# Mutating a minibinder against a hemerythrin-like protein

The target is a hemerythrin-like domain-containing protein from Gammaproteobacteria.

Target sequence: MHLYTWKKEYSLDVEELDLQHKNLLAMINKLIMFQNESKAIVRRLIDEVIAYAEFHFLSEDNIMMITHYDGFEQHQKVHKMLLKKLRNQYTHYVNGQIELKEIIVFMARWLIDHIIAEQNDRALARYLRSSDKYRNLLTLENSN

Starting binder: NPVTADDLRGMTAGERREVYEVTYAAITDPEDKRDFAEIFRAVEKGSDNGIMAKAQVTNLFLN

Predicted complex (target, then binder):
């Protein structure tokens, strides 16, 4: 199974979002690299992906609330469904309904198609690039 | 069976509506049905990219 490479077209030109998307991709690659480890270790690496996805969505929700992004409610519903799909696939893996390779392919497709390429994230990124509120948030974080 | 943006581009308005109706009917969780309808309506009315967004929302709730 080949590792996934970050591509220029995945960038939203918003550093915080790109960093978190890159971290998710790196964690999926770590799972691929260690896919022949014990089932217990593999499950912990999948847990890591799920936990970071939850953090990532919380982080985006917070940015949307702080910047008063009017698409927040709809974007949050998309996040809820993305997590539900990820958790359902993990349950199927744990129950032996799908194999490890299948959930790895699912997670990679899930990330690329729904988080990085997803039109809601691109709309948010366009908003953030022109938002004075977000620019002020970045200035405060960089001053600390 | 994923629905692509290219599939939707090749469809009439009536065919696209049928894709929506079949997707809506296939969702079993009542809250998920409500969320699908709300999100799909939002991308139709205020979306920056209607066809791509419609394909993504459809696939999010089908798969």
């Amino acid at each position: 199974m080949h590792l996934y490479t970050w591509k220029k077209e995945y960038s939203l030109d918003v550093e915080e979002l790109d960093l978190q998307h890159k971290n998710l991709l790196a964690m999926i690659n770590k799972l691929i690299m260690f896919q022949n480890e014990s089932k217990a270790i593999v499950r912990r690496l999948i847990d890591e992906v799920i936990a970071y996805a939850e953090f990532h969505f919380l982080s985006e929700d917070n940015i949307m609330m702080i910047t008063h992004y009017d698409g927040f409610e709809q974007h949050q519903k998309v996040h809820k469904m993305l997590l539900k799909k990820l958790r359902n696939q993990y349950t199927h893996y744990v129950n032996g309904q799908i194999e490890l390779k299948e959930i790895i392919v699912f997670m990679a497709r899930w990330l690329i198609d729904h988080i990085i390429a997803e039109q809601n994230d691109r709309a948010l990124a366009r908003y953030l690039r022109s938002s004075d509120k977000y620019r002020n948030l970045l200035t405060l974080e960089n001053s600390n | 069976n994923p629905v692509t943006a290219d599939d939707l581009r090749g469809m009439t308005a009536g065919e696209r509506r049928e894709v929506y109706e079949v997707t809506y009917a296939a969702i079993t969780d009542p809250e998920d049905k409500r969320d699908f309808a709300e999100i799909f309506r939002a991308v139709e009315k205020g979306s920056d990219n209607g066809i791509m967004a419609k394909a993504q929302v459809t696939n999010l709730f089908l798969n």

All structures and binding changes here come from a model's prediction of each variant's interface, not from measurement.

## 1. D35L

What happens when leucine replaces Asp35 in the binder's helix 3?

Result: D35L is expected to reduce affinity. Asp35 lies against target Lys77 and forms salt bridges with it and Lys80, whereas the mutant cannot be placed reliably on the target. Leucine presumably gives up those charge pairs without offering enough in return. The starting design remains the running best.

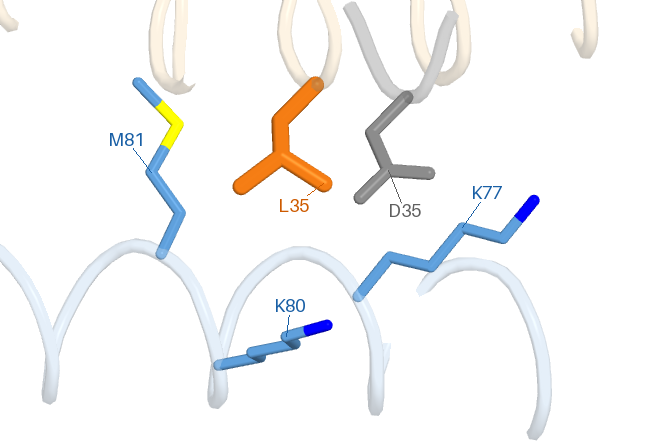
D35L, with the old side chain in gray, the new one in orange, and target Lys77, Lys80 and Met81 in blue. These views use one predicted model apiece and draw its polar contacts as dashes; only those that persist from model to model count as bonds in the text.

## 2. E18A+N49H

How does the binder fare with alanine at position 18 in helix 2 and histidine at 49 in helix 4?

Result: Computed binding goes up, and E18A+N49H becomes the running best. Asn49 only grazes target Gln119, but His49 rests against target Tyr69, Asp70 and Gly71. Binder Asn59 and Leu60 also gain contact with target Trp110, and binder Phe61 with target Lys85, while binder Met52 leaves target Gln119. Position 18 has no lasting contact before or after, so the histidine ring is the likelier contributor, though neither mutation is tested alone.

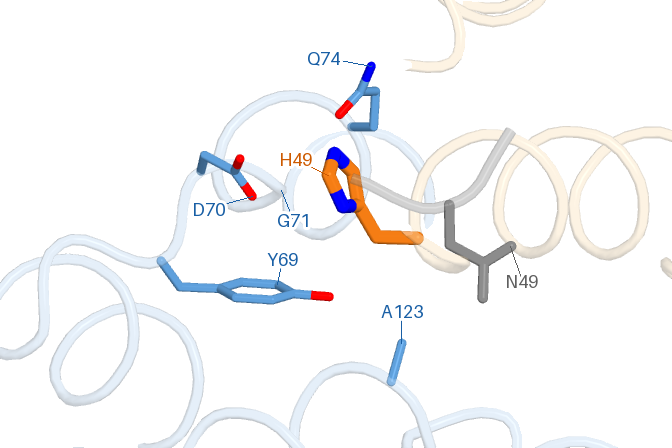
N49H near target Tyr69, Asp70 and Gly71, with the old binder superimposed on the new pose.

## 3. E31L+N59H

What follows from leucine at position 31 in helix 3 together with histidine at 59 in helix 4?

Result: This candidate is expected to be a much weaker binder and is dropped. In the running best, Glu31 pairs with target Lys80 and Lys84, and binder Asn59 touches target Trp110. The mutant has no dependable pose. Removing an acid beside these lysines is a plausible cost, but the histidine may share the blame.

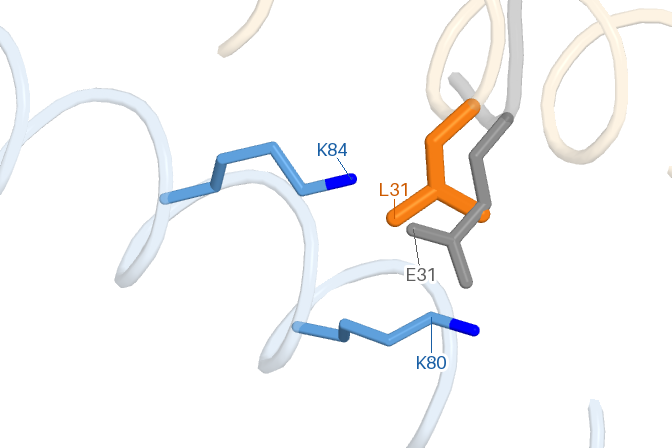
E31L beside target Lys80 and Lys84, with the variant overlaid on the earlier pose.

## 4. F36L+L60D

Suppose binder Phe36 in helix 3 becomes leucine and Leu60 in helix 4 becomes aspartate. What is the effect?

Result: The predicted effect is strongly negative, so neither mutation is kept. Phe36 only brushes target Met81, but Leu60 nestles against target Met81, Leu82, Lys85 and Trp110. The model finds no convincing placement for the mutant. A carboxylate probably suits this largely nonpolar patch poorly, although losing the phenylalanine ring could also disturb the binder's fold.

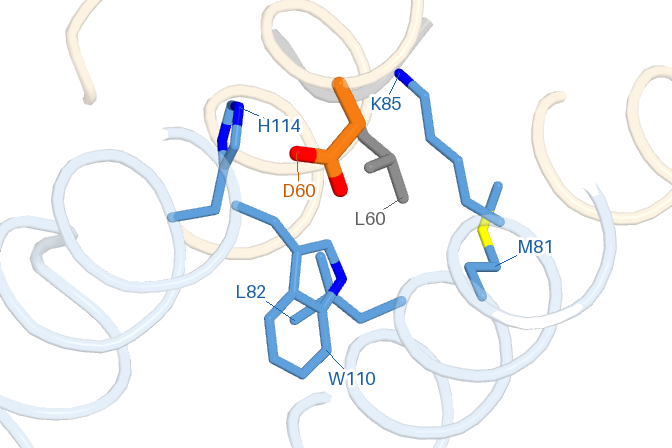
L60D among target Met81, Leu82, Lys85, Trp110 and His114.

## 5. E31Y+N59W

How do tyrosine at binder position 31 and tryptophan at 59 compare with the running best?

Result: Computed binding goes down sharply, and the pair is discarded. As in candidate 3, the salt bridges from Glu31 to target Lys80 and Lys84 are sacrificed, the asparagine beside target Trp110 is replaced, and the pose becomes uncertain. Both candidates alter both positions, so lost charge cannot be separated from added bulk.

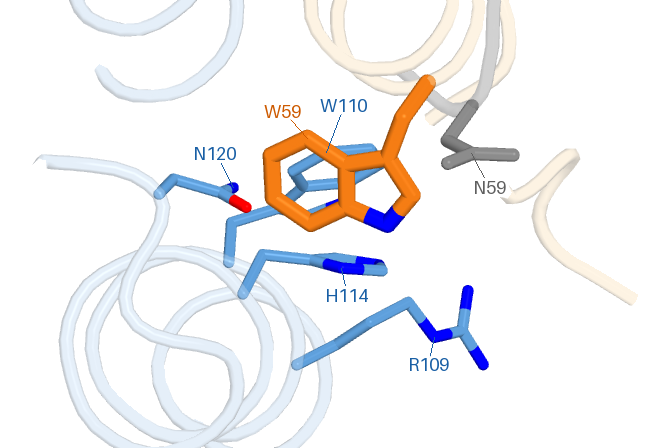
N59W near target Arg109, Trp110 and His114, with the variant overlaid on the earlier pose.

## 6. P30E+H49Q

What do glutamate at position 30 in helix 3 and glutamine at 49 do to the binder?

Result: P30E+H49Q is expected to reduce affinity, and the running best stands. Pro30 has no regular partner on the target, while His49 meets target Tyr69, Asp70 and Gly71. Glutamine may be a poor substitute for the flat ring, but with a second mutation and no trustworthy pose, that remains an inference.

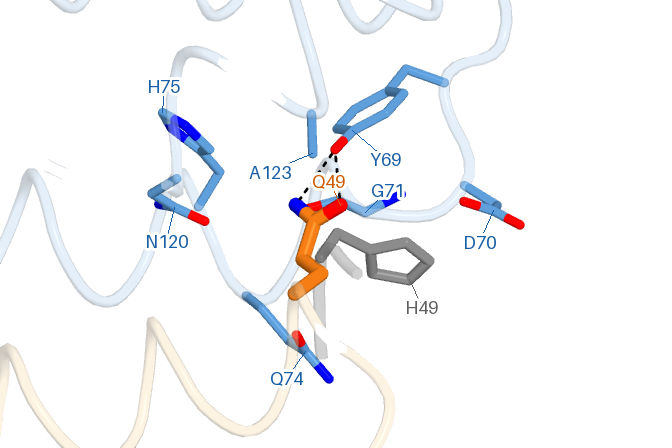
H49Q with target residues including Tyr69, Asp70, Gly71 and Gln74.

## 7. P2R

Pro2 sits in the binder's opening loop. What if it becomes arginine?

Result: The predicted effect of P2R is large and negative, leaving the running best unchanged. Pro2 leans on target His114, and with arginine the binder has no well-defined position. Exchanging a compact, rigid residue for a long, charged one appears unfavorable in this sequence, though the contacts do not show why.

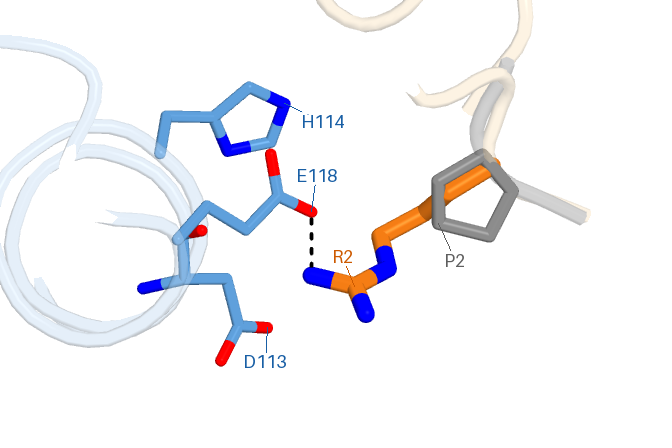
P2R beside target Asp113, His114 and Glu118.

## 8. P2R+D48Q

What happens when the same arginine comes with glutamine at position 48 in helix 4?

Result: P2R+D48Q is expected to be a much stronger binder and becomes the running best. In place of proline's contact with target His114, Arg2 hydrogen-bonds to the backbone of target Asp113 and forms a salt bridge with Glu118. Binder Asp48's bridge to target Arg126 disappears, and Gln48 finds no steady partner.

The pose shifts as well. Binder Asp32 now pairs with target Lys85, and binder Asp35 with target Lys84, while the bridges from binder Asp29 to target Lys84 and binder Glu31 to target Lys80 are lost. Comparison with candidate 7 shows that D48Q makes the difference when Arg2 is present, perhaps by freeing the binder to settle where arginine reaches the acidic patch. D48Q alone is untested.

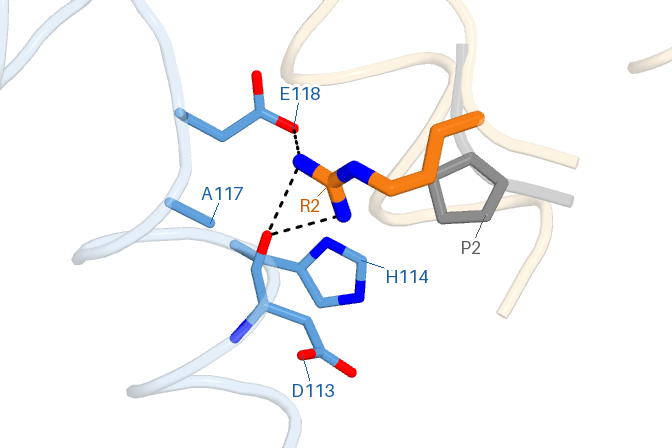
P2R with target Asp113, His114, Ala117 and Glu118.

## 9. F61I+N63F

How does the binder respond to isoleucine at position 61 in helix 4 and phenylalanine at 63 in its tail?

Result: Computed binding drops steeply, and both mutations are set aside. Phe61 covers target Met81 and Lys85, while binder Asn63 hydrogen-bonds to target Arg109 and touches His114. No reliable complex emerges for the mutant. Isoleucine offers less surface and phenylalanine lacks asparagine's polar amide, so either could be responsible.

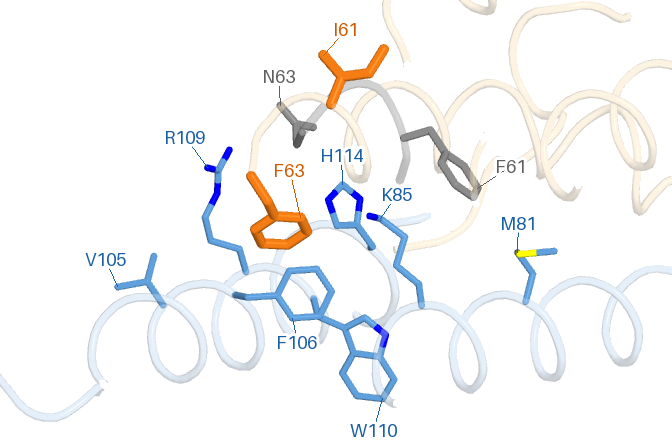
F61I+N63F overlaid on the earlier pose, near target Met81, Lys85, Arg109 and His114.

## 10. K54M

What does methionine do in place of Lys54 in the binder's helix 4?

Result: K54M is expected to enhance affinity and is carried forward. Neither side chain consistently touches the target, so direct contacts do not explain the gain. Elsewhere, binder Asp29 and Glu31 regain their bridges to target Lys84 and Lys80, respectively. Binder Asp32 loses its bridge to target Lys85, and binder Asp35 its packing against target Met81 and Lys84. The effect may pass through the arrangement of the binder's helices.

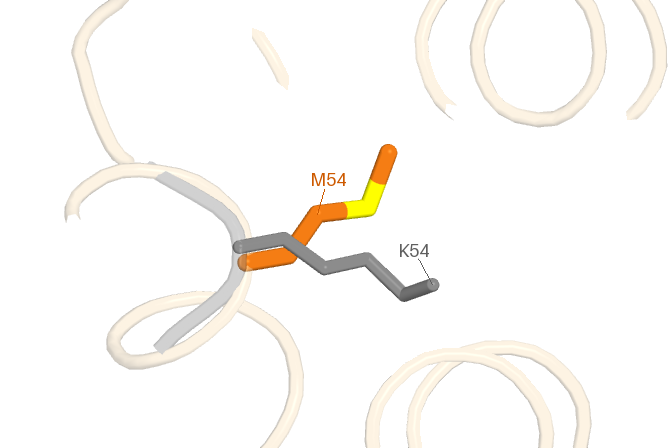
K54M, with no target residue near enough to be drawn.

## 11. A42L+A53Q

What comes of enlarging binder Ala42 in helix 3 to leucine and Ala53 in helix 4 to glutamine?

Result: The predicted effect is strongly negative, so the alanines stay. Both skim target Gln74, with Ala53 also close to target Val78 and Asn120. Both replacements press against Gln74, and the new glutamine against Val78 too, but binder Glu38 and Ile39 lose their packing with target Lys77. The extra bulk may push helix 3 out of place.

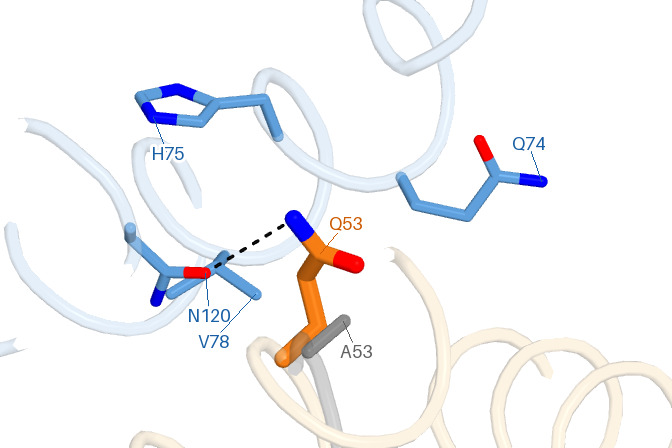
A53Q facing target Gln74, His75, Val78 and Asn120.

## 12. A53D+N59D

What if binder positions 53 and 59, both in helix 4, become aspartate?

Result: The candidate is expected to be a weaker binder and is not kept. Unlike alanine, Asp53 hydrogen-bonds to target Gln74, His75 and Asn120. Binder Asp59 bonds to target His114, which asparagine hardly reaches. However, binder Glu38 and Ile39 again lose packing with target Lys77, and binder His49 loses its bond to the backbone of target Gly71. The new bonds may not repay those losses and the cost of partly burying charge.

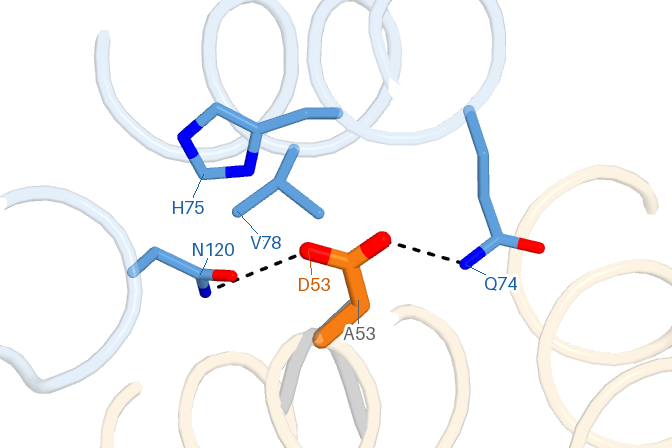
A53D facing target Gln74, His75, Val78 and Asn120.

## 13. D35Y

How does tyrosine fare at binder position 35 in helix 3?

Result: With D35Y, computed binding goes up, giving a new running best. Asp35 touches target Lys77 and pairs with Lys80, whereas Tyr35 spreads across target Lys77, Lys80 and Met81. Binder Arg2 adds a bond to the backbone of target Ala117, although binder Glu31 and Leu60 lose target Lys80 and Met81, respectively.

Lysine has a long hydrocarbon stem, and a broad ring with a polar tip plausibly suits it. The leucine in candidate 1 suggests that nonpolar character alone is insufficient, though it is tested in a different background.

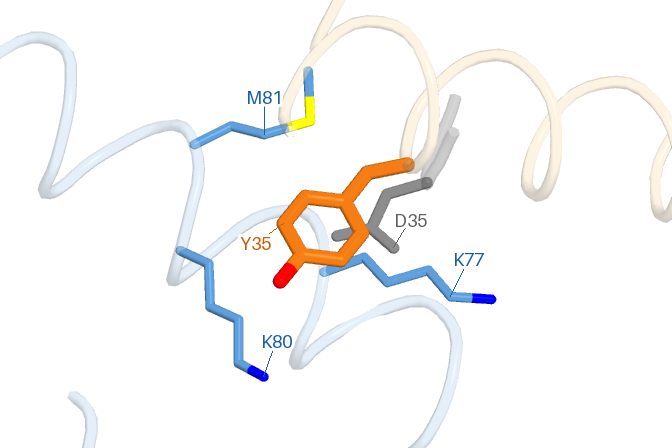
D35Y beside target Lys77, Lys80 and Met81.

## 14. I39R

One turn further along helix 3, what does arginine do in place of Ile39?

Result: I39R is expected to reduce affinity greatly and is rejected. Ile39 rests on target Lys77, and the mutant cannot be positioned with confidence. A likely reason is that arginine brings a positive charge next to that lysine while replacing a nonpolar contact.

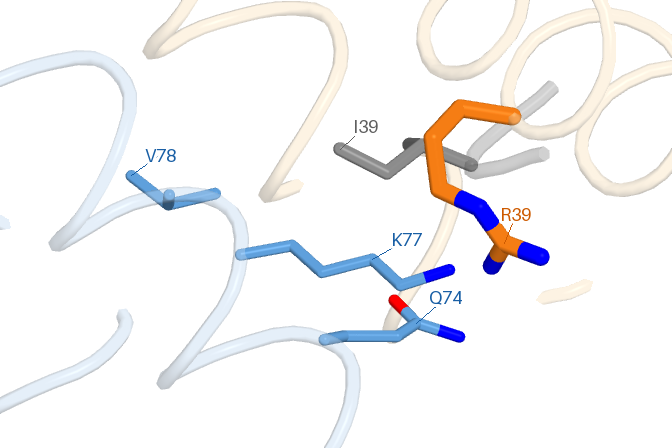
I39R near target Gln74, Lys77 and Val78.

## 15. D32E

What is the effect of lengthening binder Asp32, in helix 3, to glutamate?

Result: Computed binding is essentially unchanged, and the running best keeps Asp32. Both acids touch target Met81, but glutamate lies against target Lys84 instead of forming a salt bridge. Binder Glu31 also loses its bridge to that lysine, while binder Ala5 and Leu60 gain contact with target Gln119 and Met81, respectively. Gains and losses seem to cancel.

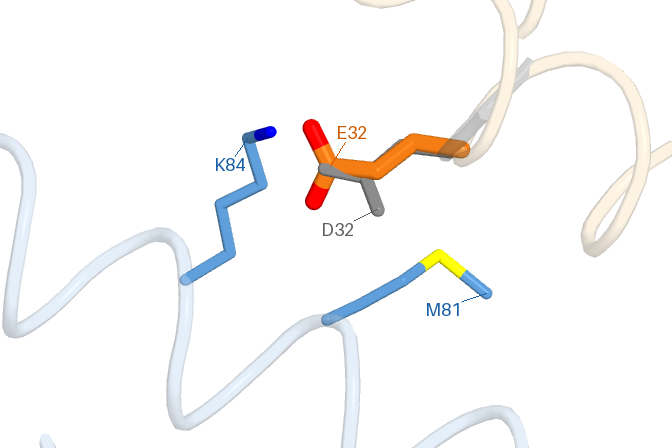
D32E beside target Met81 and Lys84.

## 16. A55Y

What happens when Ala55 in the binder's helix 4 becomes tyrosine?

Result: A55Y is expected to make a far weaker binder, so alanine is retained. Ala55 scarcely reaches target Glu118. Tyrosine packs against target Glu118 and Gln119, hydrogen-bonding to Glu118 and the backbones of Gln119 and Asn120. Meanwhile, binder Arg2 and Asn59 lose their respective hydrogen bonds to target Ala117 and Glu118, and binder Phe61 leaves target Lys85. The ring apparently makes its contacts at the expense of more useful ones.

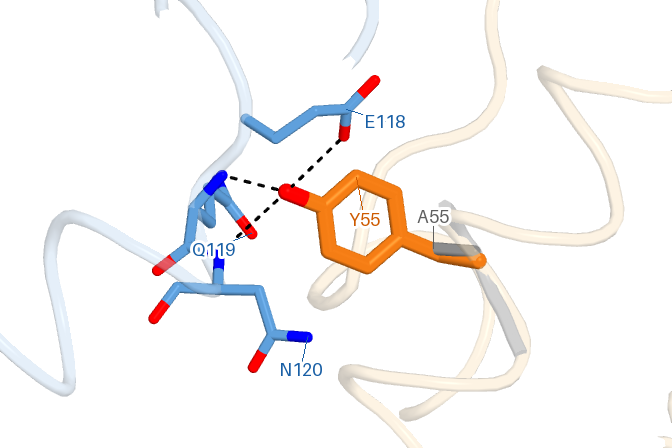
A55Y with target Glu118, Gln119 and Asn120.

## 17. L60Q+N63L

How do glutamine at position 60 in helix 4 and leucine at 63 in the tail affect the binder?

Result: The predicted effect is negative, and the running best holds. Gln60 preserves leucine's contacts with target Leu82 and Lys85 but not His114. Binder Leu63 only grazes target Arg109 and His114, lacking the backbone hydrogen bond that Asn63 makes to Arg109. Binder Arg2 also loses its bond to target Ala117. Either mutation could loosen this end of the interface.

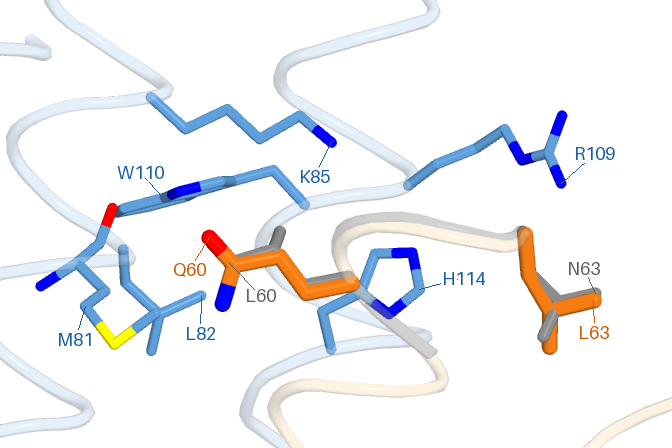
L60Q+N63L near target Leu82, Lys85, Arg109 and His114.

## What the predictions favor

The best design overall is candidate 13, which carries P2R+E18A+D35Y+D48Q+N49H+K54M and is expected to be a much stronger binder than the start.

Final binder: NRVTADDLRGMTAGERRAVYEVTYAAITDPEDKRYFAEIFRAVEKGSQHGIMAMAQVTNLFLN

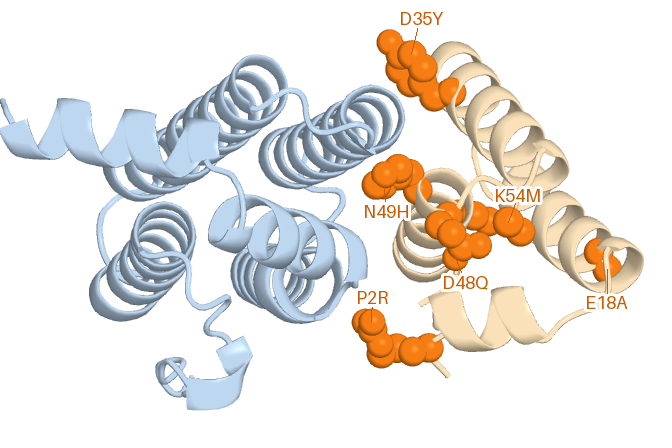
The final complex, with the target in pale blue, the binder in pale orange and the mutated side chains as orange spheres.

Along the binder's helix 3 and the preceding loop, the predictions favor a mix of acids and packing residues. Asp29, Glu31 and Asp32 pair with target Lys84, and binder Glu38 with target Lys77. Between them, tyrosine at 35 covers target Lys77, Lys80 and Met81, next to a nonpolar isoleucine at 39.

On helix 4, they favor histidine at 49 against target Tyr69 through Gly71, and nonpolar Val57, Leu60 and Phe61 over the patch around target Met81, Leu82 and Lys85. Binder Met52, Gln56, Asn59 and the tail's Asn63 add packing or hydrogen bonds between target Arg109 and Ala123, although positions 52, 56 and 57 are never varied. Arginine at binder position 2 reaches target Glu118, but is favored here only alongside D48Q. Methionine at 54 helps without a steady contact.

The predictions disfavor positive charge at binder position 39 and bulk at 55. Less certainly, because the mutations come in pairs, they also disfavor polar residues at 60, removal of the acid at 31, and enlargement of the alanines at 42 and 53. New contacts at those small positions tend to displace existing ones, so each should be weighed against what the rest of the interface loses.